Mutations at the interface between a nanobody and a bacterial glutaredoxin family protein

Target sequence: MQQGNERVVVYGADWCGVTTGTLRHLDQIGVPYDYVDVDQDAAASQWVKDQNKGKELKPTLDIEGEVLSAPRDYMLDDALKRHGILA

Starting nanobody (VHH) sequence: QVQLVESGGGLVQAGGSLRLSCTASGYSVSRNIMAWYRQAPGKERELVAAILWHGGTTYADSVKGRFTISRDNTKNTVSLQMDSLKPEDTAVYYCNAYSTGRGRRRNDNFWGQGTQVTVSS

Structure prediction before any mutation:
Amino acid sequence: MQQGNERVVVYGADWCGVTTGTLRHLDQIGVPYDYVDVDQDAAASQWVKDQNKGKELKPTLDIEGEVLSAPRDYMLDDALKRHGILA
Amino acid sequence: QVQLVESGGGLVQAGGSLRLSCTASGYSVSRNIMAWYRQAPGKERELVAAILWHGGTTYADSVKGRFTISRDNTKNTVSLQMDSLKPEDTAVYYCNAYSTGRGRRRNDNFWGQGTQVTVSS
């Protein structure tokens, strides 16, 4: 049984404008995701720090194991296309 | 309703090993982040180890190299192998599931009742 349901996971915080901008972009292009609020889950916060040399960069995305830290929309779209999530 | 049941705690000598298990019931474990926390008397609850969606793991510095978290999706369990135990590892260990939904949805935490680990010197 898989943990989580979506191919894209977004780790971020509701107060972070870059996070909400990325979520809005994903909504606009119709890509489903799971969202994790790192302020509400210490495990997620620590994992994000582990990926970013101790810094909690927001948002951090996990796209089928590929980790992107605060990607610009075009970089995110390129990754989504490489994974076959976006046509 | 979700229930998390921990097992495997007990008394062990320093340098010994224990394996904790956490079995979820109440629905399928499509929960996104499974974790072990611990709380010693007079201290705040602290993260020990976690396993995330796609298999990523993280550990507290104090247990890194000694503890290993693993997940068995077919048995709906998460385990914590604890090697080279020290008296300072003495605590109640809690299983935690951080549940998310699709999109920007409300998230819930679920906690077990805890299992005591006591490491004697």
């Amino acid at each position: 049984m898989q943990q989580g349901n979506e191919r894209v996971v977004v780790y971020g915080a509701d107060w972070c404008g870059v996070t909400t901008g990325t979520l809005r972009h994903l909504d606009q292009i119709g890509v489903p995701y799971d969202y994790v609020d790192v302020d509400q889950d210490a495990a997620a916060s620590q994992w994000v720090k582990d990926q970013n040399k101790g810094k909690e960069l927001k948002p951090t995305l996990d796209i089928e194991g590929e980790v992107l830290s605060a990607p610009r929309d075009y970089m995110l779209d390129d990754a989504l296309k490489r994974h076959g999530i976006l046509a | 309703q979700v229930q998390l049941v921990e097992s495997g705690g007990g008394l062990v000598q320093a340098g010994g090993s224990l394996r904790l298990s956490c079995t979820a019931s109440g629905y399928s474990v499509s929960r996104n982040i499974m974790a072990w926390y611990r709380q010693a008397p007079g201290k705040e609850r602290e993260l020990v180890a976690a396993i995330l969606w796609h298999g990523g793991t993280t550990y507290a510095d104090s247990v890194k190299g000694r503890f290993t978290i693993s997940r068995d999706n077919t048995k709906n369990t998460v385990s914590l192998q604890m090697d080279s135990l020290k008296p300072e590892d003495t605590a109640v260990y809690y299983c935690n599931a951080y549940s998310t939904g699709r999109g920007r949805r409300r998230n819930d935490n679920f906690w077990g009742q805890g299992t005591q680990v006591t490491v004697s010197s």

The site spans the target's strand residues Val9, Tyr11, Asp34, Val36 and Asp62, a helical stretch from Gln40 to Asp50, and nearby loops. At the start, the binder's CDR2 lies across the strands and helix, while CDR1 and CDR3 meet at target Val36. Numbering is sequential along each chain and follows no antibody scheme.

All structures and effects on binding here are computed, and none has been tested by experiment. Each design mutates the reference, meaning the best binder so far, and is compared with it. Mutated residues belong to the binder, and the partners named for them belong to the target.

1. H54F changes a CDR2 histidine that hydrogen bonds to Asp62 and packs against Asp62 and Glu64. The modelled interface improves, and this design becomes the reference. Phe54 gives up the hydrogen bond but keeps the packing and extends it to Arg7 and Val9, while binder Ala50 loses contact with target Ala43. Covering Val9 and the carbon portions of the charged side chains appears to be worth more than the polar bond.

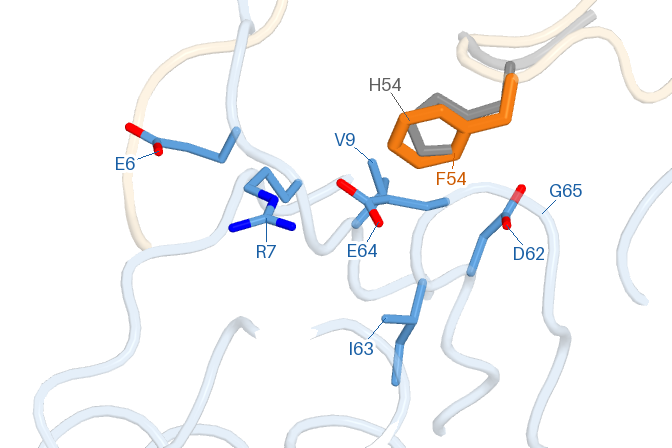
H54F beside target Arg7, Val9, Asp62 and Glu64, with the old side chain in gray, the new one in orange and target residues in blue. The close-ups each come from a single predicted structure, whose polar contacts are dashed; the description keeps to bonds found in a majority of the models.

2. T57G removes a CDR2 side chain that only grazes Trp47 and Asp50. Predicted binding is reduced, so Thr57 stays. Gly57 is just as marginal, and contacts do not explain the loss. The branched threonine may help hold the local backbone in shape.

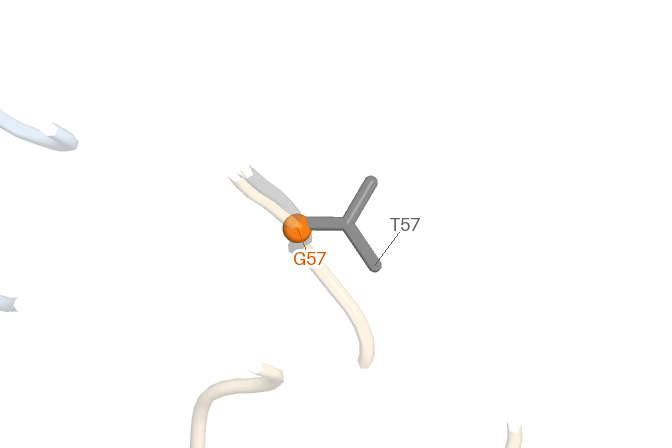
T57G, with no target residue near enough to draw.

3. S28T adds a methyl group to a CDR1 serine in faint contact with Gln3. Predicted binding is essentially unchanged, and the reference stands. Thr28 hydrogen bonds to Gln3 through both backbone and side chain, but such bonds to a probably mobile terminus may be worth little.

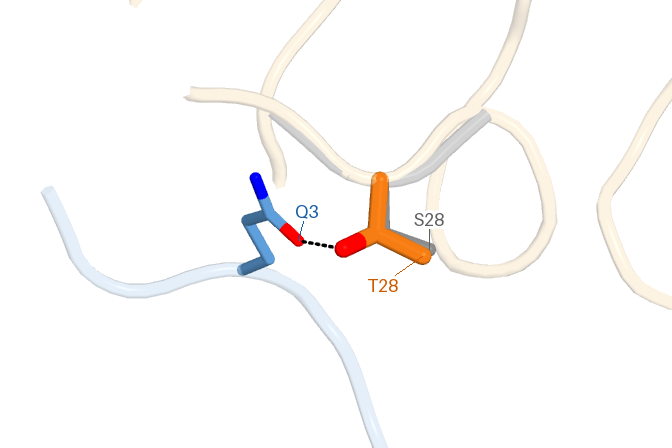
S28T beside target Gln3.

4. Y98F+T100V replaces two hydroxyl-bearing residues in CDR3. Tyr98 packs against Val36, Gln40 and Asp41, while Thr100 in this reference only brushes Gln3, Gly4 and Asp34 through Val36. The result is a predicted gain, and both mutations are carried forward. Phe98 keeps the same partners, and Val100 remains loosely placed near the N-terminus and Tyr35. Shedding hydroxyls near a nonpolar patch may lower the cost of displacing water, but neither mutation can be credited alone.

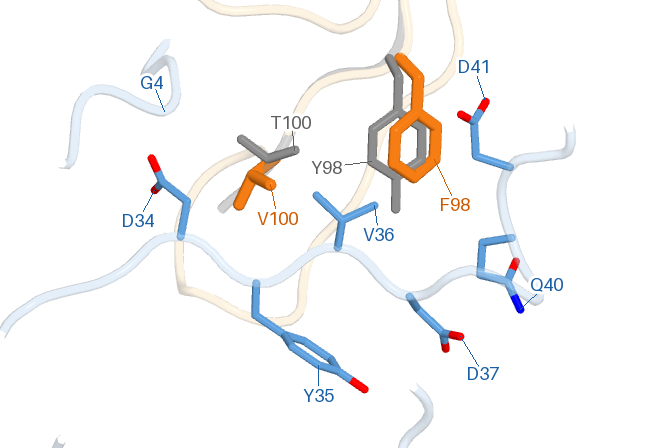
Y98F+T100V with target Asp34, Tyr35, Val36, Gln40 and Asp41.

5. G101A adds a methyl group in CDR3, where the glycine scarcely reaches Gln2. The modelled interface deteriorates, and the mutation is not kept. Ala101 makes no firmer contact, and binder Phe98 loses its packing on target Val36. In this background, the alanine may shift the loop away from that patch.

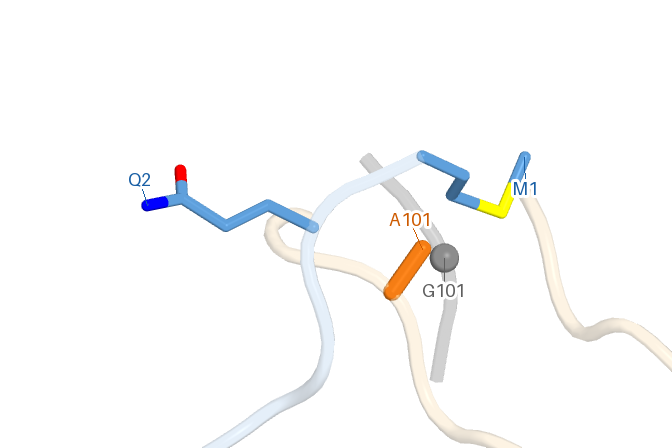
G101A near target Met1 and Gln2.

6. W53P replaces a CDR2 tryptophan packed against Val9, Asp34 and Val36. Predicted binding is improved, making this the new reference. Pro53 itself only grazes Tyr11, and binder Tyr27 lets go of target Gln3. However, binder Arg31 gains a salt bridge to target Asp34 and hydrogen bonds to the backbone of Gly4 and Glu6. Removing the bulky ring plausibly makes room for CDR1, and proline may also stiffen CDR2.

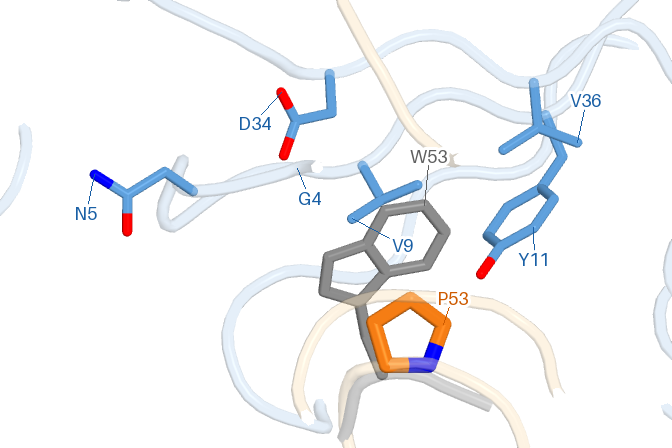
W53P with target Gly4, Val9, Tyr11, Asp34 and Val36.

7. R104K alters a CDR3 arginine that rests on Tyr35. There is no clear predicted change, so Arg104 remains. Lys104 rests on Asp14 instead, and binder Tyr27 regains target Gln3. The position seems to accept either long, basic side chain without needing a fixed partner.

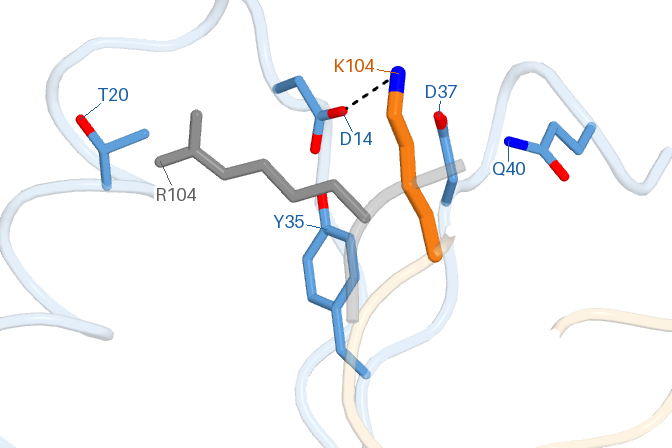
R104K with target Asp14, Thr20 and Tyr35.

8. R102K makes the same exchange at a CDR3 arginine now only lightly touching Gln2, Tyr33 and Asp34. Predicted binding holds level, and the reference is retained. Lys102 hydrogen bonds to Asn5. Binder Tyr27 and Ser28 pick up target Gln3, while binder Arg31 loses its packing on target Gly4, and these small shifts seem to bring no net benefit.

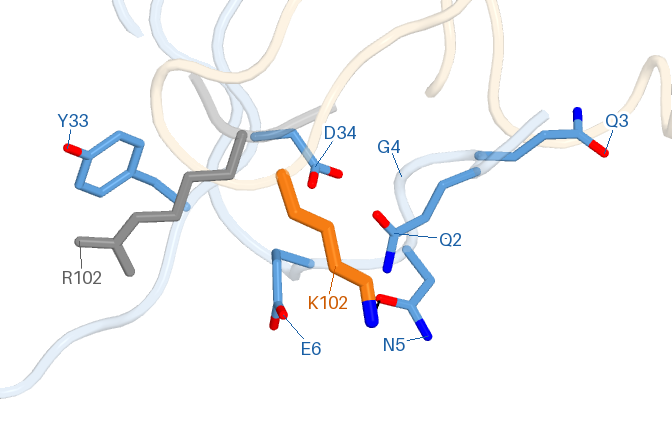
R102K with target Gln2, Asn5, Glu6, Tyr33 and Asp34.

9. G26M puts a long side chain at the start of CDR1, where the glycine just brushes Met1. The modelled interface is about as good as before, and Gly26 stays. Met26 comes no closer. Binder Ser28, Arg31 and Asn32 gain hydrogen bonds to the target's N-terminal segment, perhaps offset by Arg31 losing its salt bridge to target Asp34.

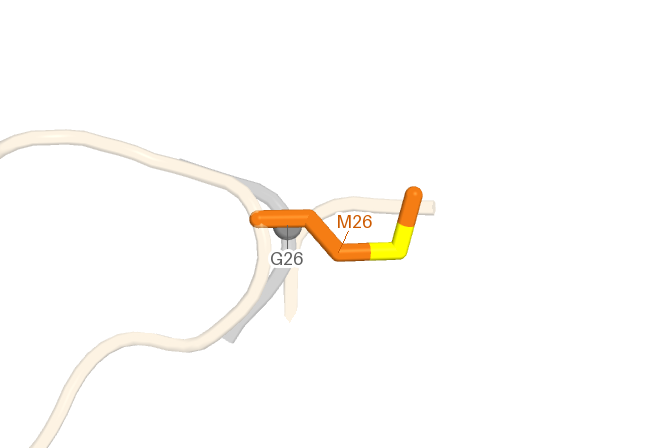
G26M, with no target residue within drawing range.

10. R105Q removes the charge from a CDR3 residue with no persistent target contact. Predicted binding is unchanged, as is the reference. Gln105 also finds no partner, which suggests that the position mostly faces solvent.

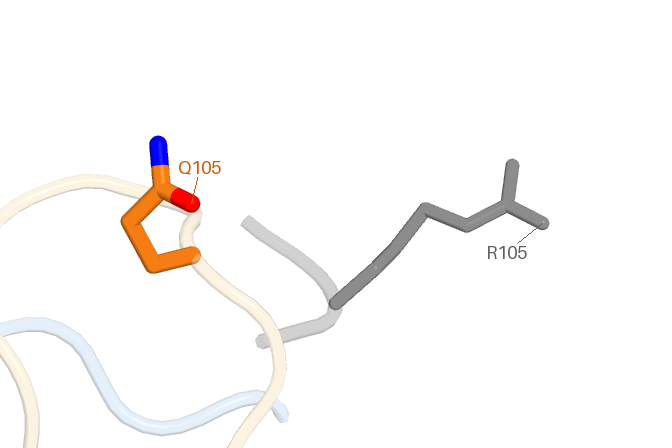
R105Q, with the old binder overlaid on the new pose and no target residue close enough to draw.

11. S99H+V100D changes adjacent CDR3 residues. Ser99 grazes Gln2, while Val100 now packs against Asp34 and Val36 and shares a backbone hydrogen bond with Gly4. The pair gives a predicted loss and is dropped. His99 stays peripheral, and Asp100 keeps Val36 but brings its negative charge close to Asp34. Binder Arg31 loses its bonds to target Asp34 and Gly4, and gains elsewhere, including a salt bridge from binder Arg105 to target Asp14, do not compensate. Charge repulsion is a likely cause, although V100D is not isolated.

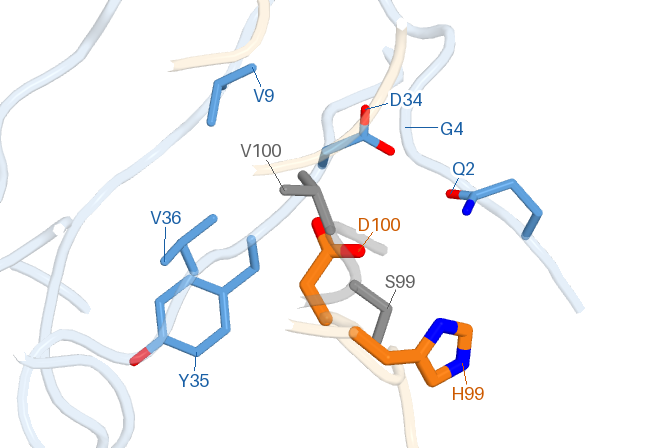
S99H+V100D with target Gln2, Gly4, Asp34 and Val36.

12. G56T+S99G changes a CDR2 glycine lightly touching Trp47 and the CDR3 serine near Gln2. The modelled interface deteriorates, and neither mutation is adopted. Thr56 packs on Trp47 and hydrogen bonds to it, and binder Tyr37 bonds to the backbone of target Ala43. Gly99 has no steady partner, and binder Arg31 loses its bond to target Gly4. A looser CDR3 or an awkward fit for the branched threonine could each explain the loss.

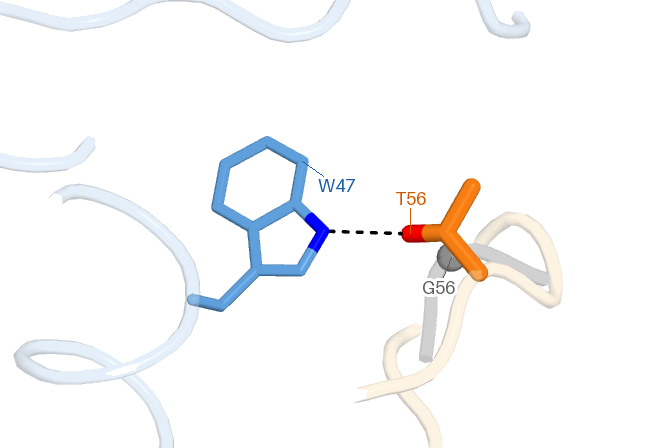
G56T beside target Trp47.

13. R31H+L52F+G56S+G101A spans all three CDRs. Arg31 engages Gly4, Asn5, Glu6 and Asp34, Leu52 packs against Tyr11 and Trp47, Gly56 grazes Trp47, and Gly101 now pairs with Tyr35 backbone to backbone. Together they give a predicted gain and form the new reference. His31 keeps the same partners, with a hydrogen bond to Asp34 replacing the salt bridge. Phe52 extends the packing to Ala43 and Ala44, Ser56 hydrogen bonds to Trp47, and Ala101 preserves the backbone pairing. Binder Tyr37 bonds to the backbone of target Ala43, and binder Tyr27 and Ser28 engage target Gln3, though binder Thr58 stops packing on the helix. Fuller coverage by Phe52 is a plausible contributor, but no mutation is isolated. G101A, unfavorable in design 5, may be tolerated in the resettled loop or simply outweighed.

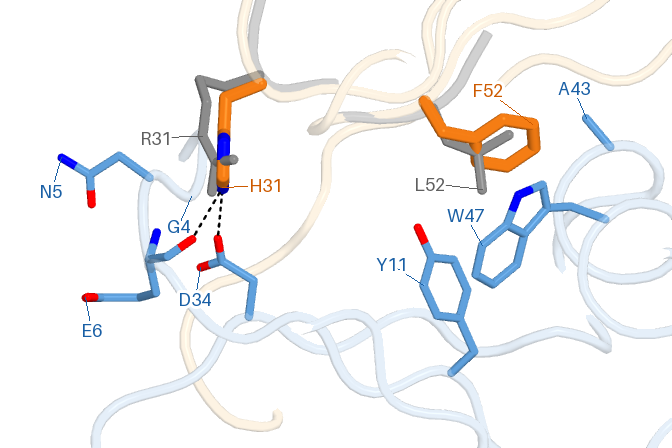
R31H+L52F with target Gly4, Glu6, Tyr11, Asp34, Ala43 and Trp47.

14. G26S returns to the CDR1 glycine at the fringe of Met1. Predicted binding does not move appreciably, and the reference stands. Ser26 makes no lasting contact, so this position appears to lie outside the working interface.

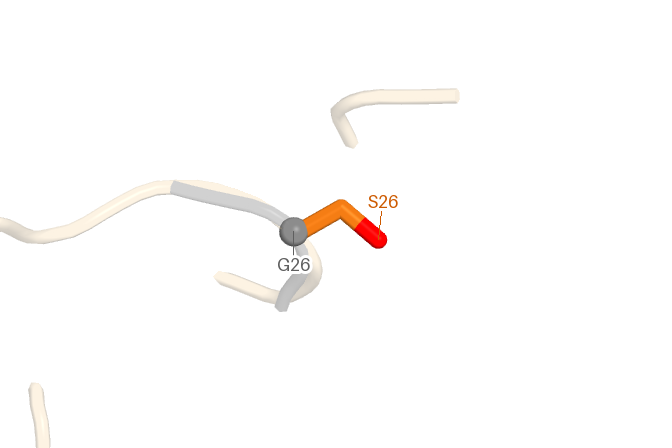
G26S, with no target residue near enough to show.

15. P53Y puts an aromatic ring in place of the CDR2 proline, which now packs on Val9. The predicted loss is large, and Pro53 stays. Tyr53 keeps Val9, packs against Gly4 through Glu6, and hydrogen bonds to Asp34 and the backbone of Asn5 and Glu6. Binder Arg102 loses its bond to target Asn5. The added contacts do not account for the outcome, but tyrosine and tryptophan both trail proline here. A large ring may crowd the region that binder residue 31 uses, or CDR2 may need proline's rigidity.

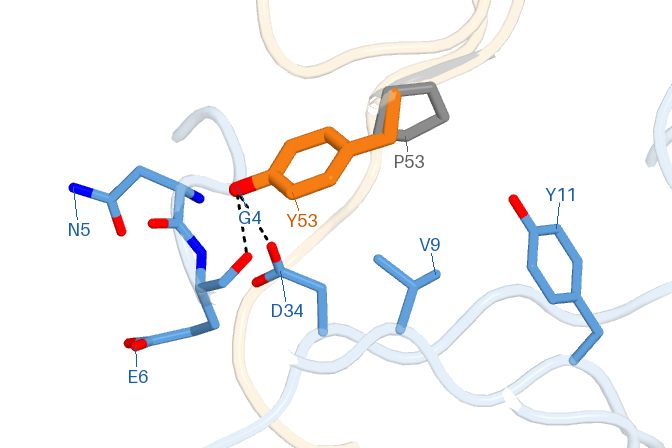
P53Y with target Gly4, Asn5, Glu6, Val9 and Asp34.

16. Y27M+N32T+F54P+S99T again touches every CDR. Tyr27 packs on Met1 and Gln3, Asn32 on Gln3, and Phe54 on Arg7, Val9, Asp62 and Glu64, while Ser99 skims Gln2 and Gln3. The modelled interface deteriorates sharply, and the set is discarded. Thr32 hydrogen bonds to Gln3, but Met27 and Thr99 only brush the N-terminus, and Pro54 scarcely reaches Asp62. Binder Pro53 also loses target Val9, and binder Arg102 loses target Asn5. Uncovering the Val9 patch is a likely cause, though the other mutations may share responsibility.

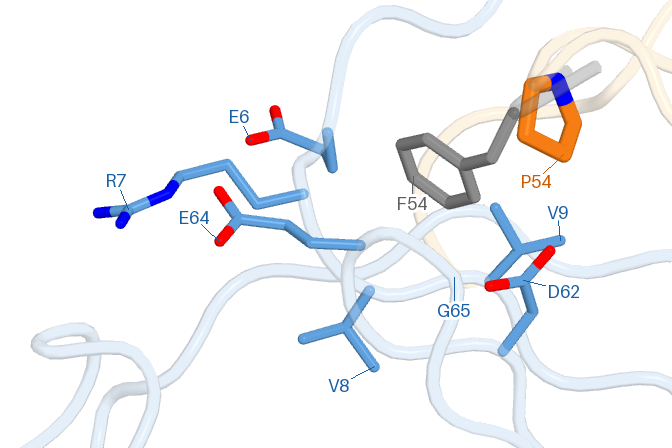
F54P with target Arg7, Val9, Asp62 and Glu64.

17. F54L+S99F+V100K+G103Q changes CDR2 and CDR3. Phe54 covers Arg7, Val9, Asp62 and Glu64, and Ser99 skims Gln2 and Gln3. Val100 packs on Asp34 and Val36 and bonds to the Gly4 backbone, while Gly103 pairs with the Tyr33 backbone. Predicted binding is greatly reduced, so the reference is kept. Leu54 retains only Glu64, and binder Pro53 again loses target Val9. Phe99 packs on Gln3, Gln103 adds contact with Tyr33, and Lys100 reaches Val9 and forms a salt bridge to Asp34 but loses the Gly4 bond. The shared loss of Phe54 in designs 16 and 17 points to that ring, although partly burying a lysine may also be costly.

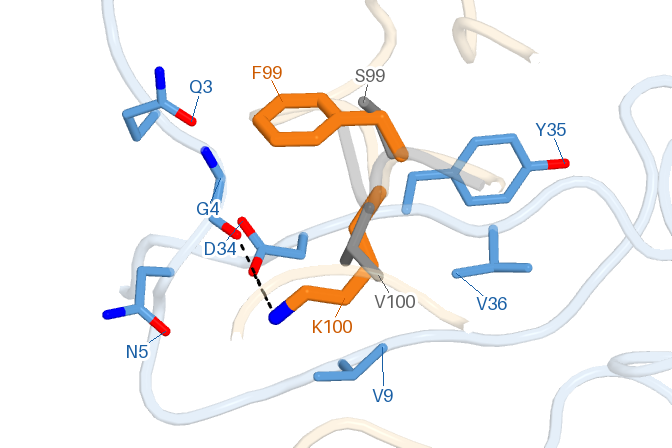
S99F+V100K with target Gln3, Gly4, Val9, Asp34 and Val36.

18. R105G deletes a CDR3 side chain that in this reference packs against Gln2 and hydrogen bonds to it. Predicted binding is about the same, and Arg105 is retained. Gly105 has no steady partner, so the Gln2 contact appears dispensable.

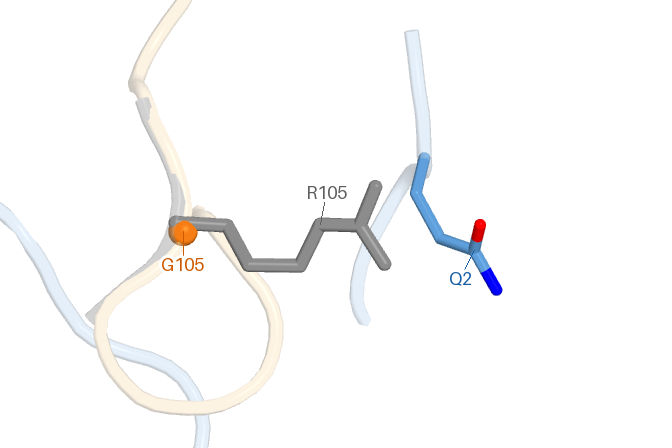
R105G near target Gln2.

The best binder overall is design 13, which carries R31H+L52F+W53P+F54F's parent change H54F+G56S+Y98F+T100V+G101A. Its modelled interface is confidently placed, and its predicted binding is far better than that of the starting nanobody.

Final sequence: QVQLVESGGGLVQAGGSLRLSCTASGYSVSHNIMAWYRQAPGKERELVAAIFPFGSTTYADSVKGRFTISRDNTKNTVSLQMDSLKPEDTAVYYCNAFSVARGRRRNDNFWGQGTQVTVSS

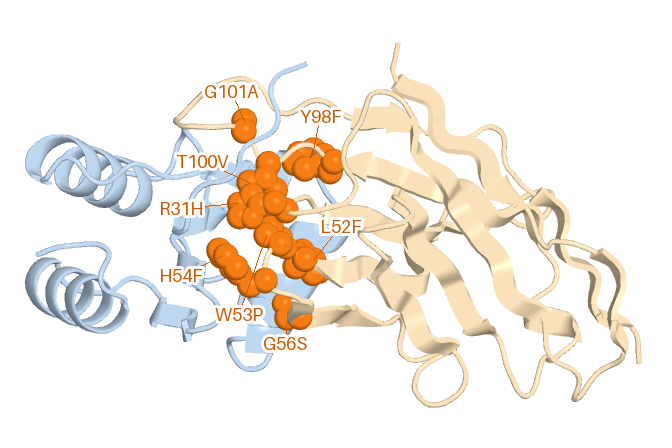
The whole final complex, with the target in pale blue, the binder in pale orange and side chains that differ from the start as orange spheres.

The predictions favor a binder that covers three patches on this target. At Val9, flanked by Arg7, Asp62 and Glu64, they favor phenylalanine at binder position 54 beside a compact proline at 53, the two choices supported by single mutations. At target Tyr11, Ala43, Ala44 and Trp47, the best design places Phe52, with a small polar Ser56 bonding to Trp47. Around target Val36, it uses nonpolar Ile33, Phe98 and Val100. Positions 52, 56, 98 and 100 improve only in combinations, so their individual worth is uncertain.

Polar contacts complete the modelled interface. Binder position 31 offers hydrogen bond donors to target Asp34 and the Glu6 backbone, and the backbone of binder residues 100, 101 and 103 pairs with target Gly4, Tyr35 and Tyr33.

The predictions argue against a large aromatic at binder position 53 and glycine at 57. Less directly, they argue against giving up Phe54 or placing a charge at 100, especially an acid beside target Asp34. Alanine at 101 is unfavorable on its own in an earlier background and warrants caution. The substitutions tried at 26, 28, 102, 104 and 105 make little predicted difference, and extra hydrogen bonds to the target's N-terminal tail are not, by themselves, a sign of a better design.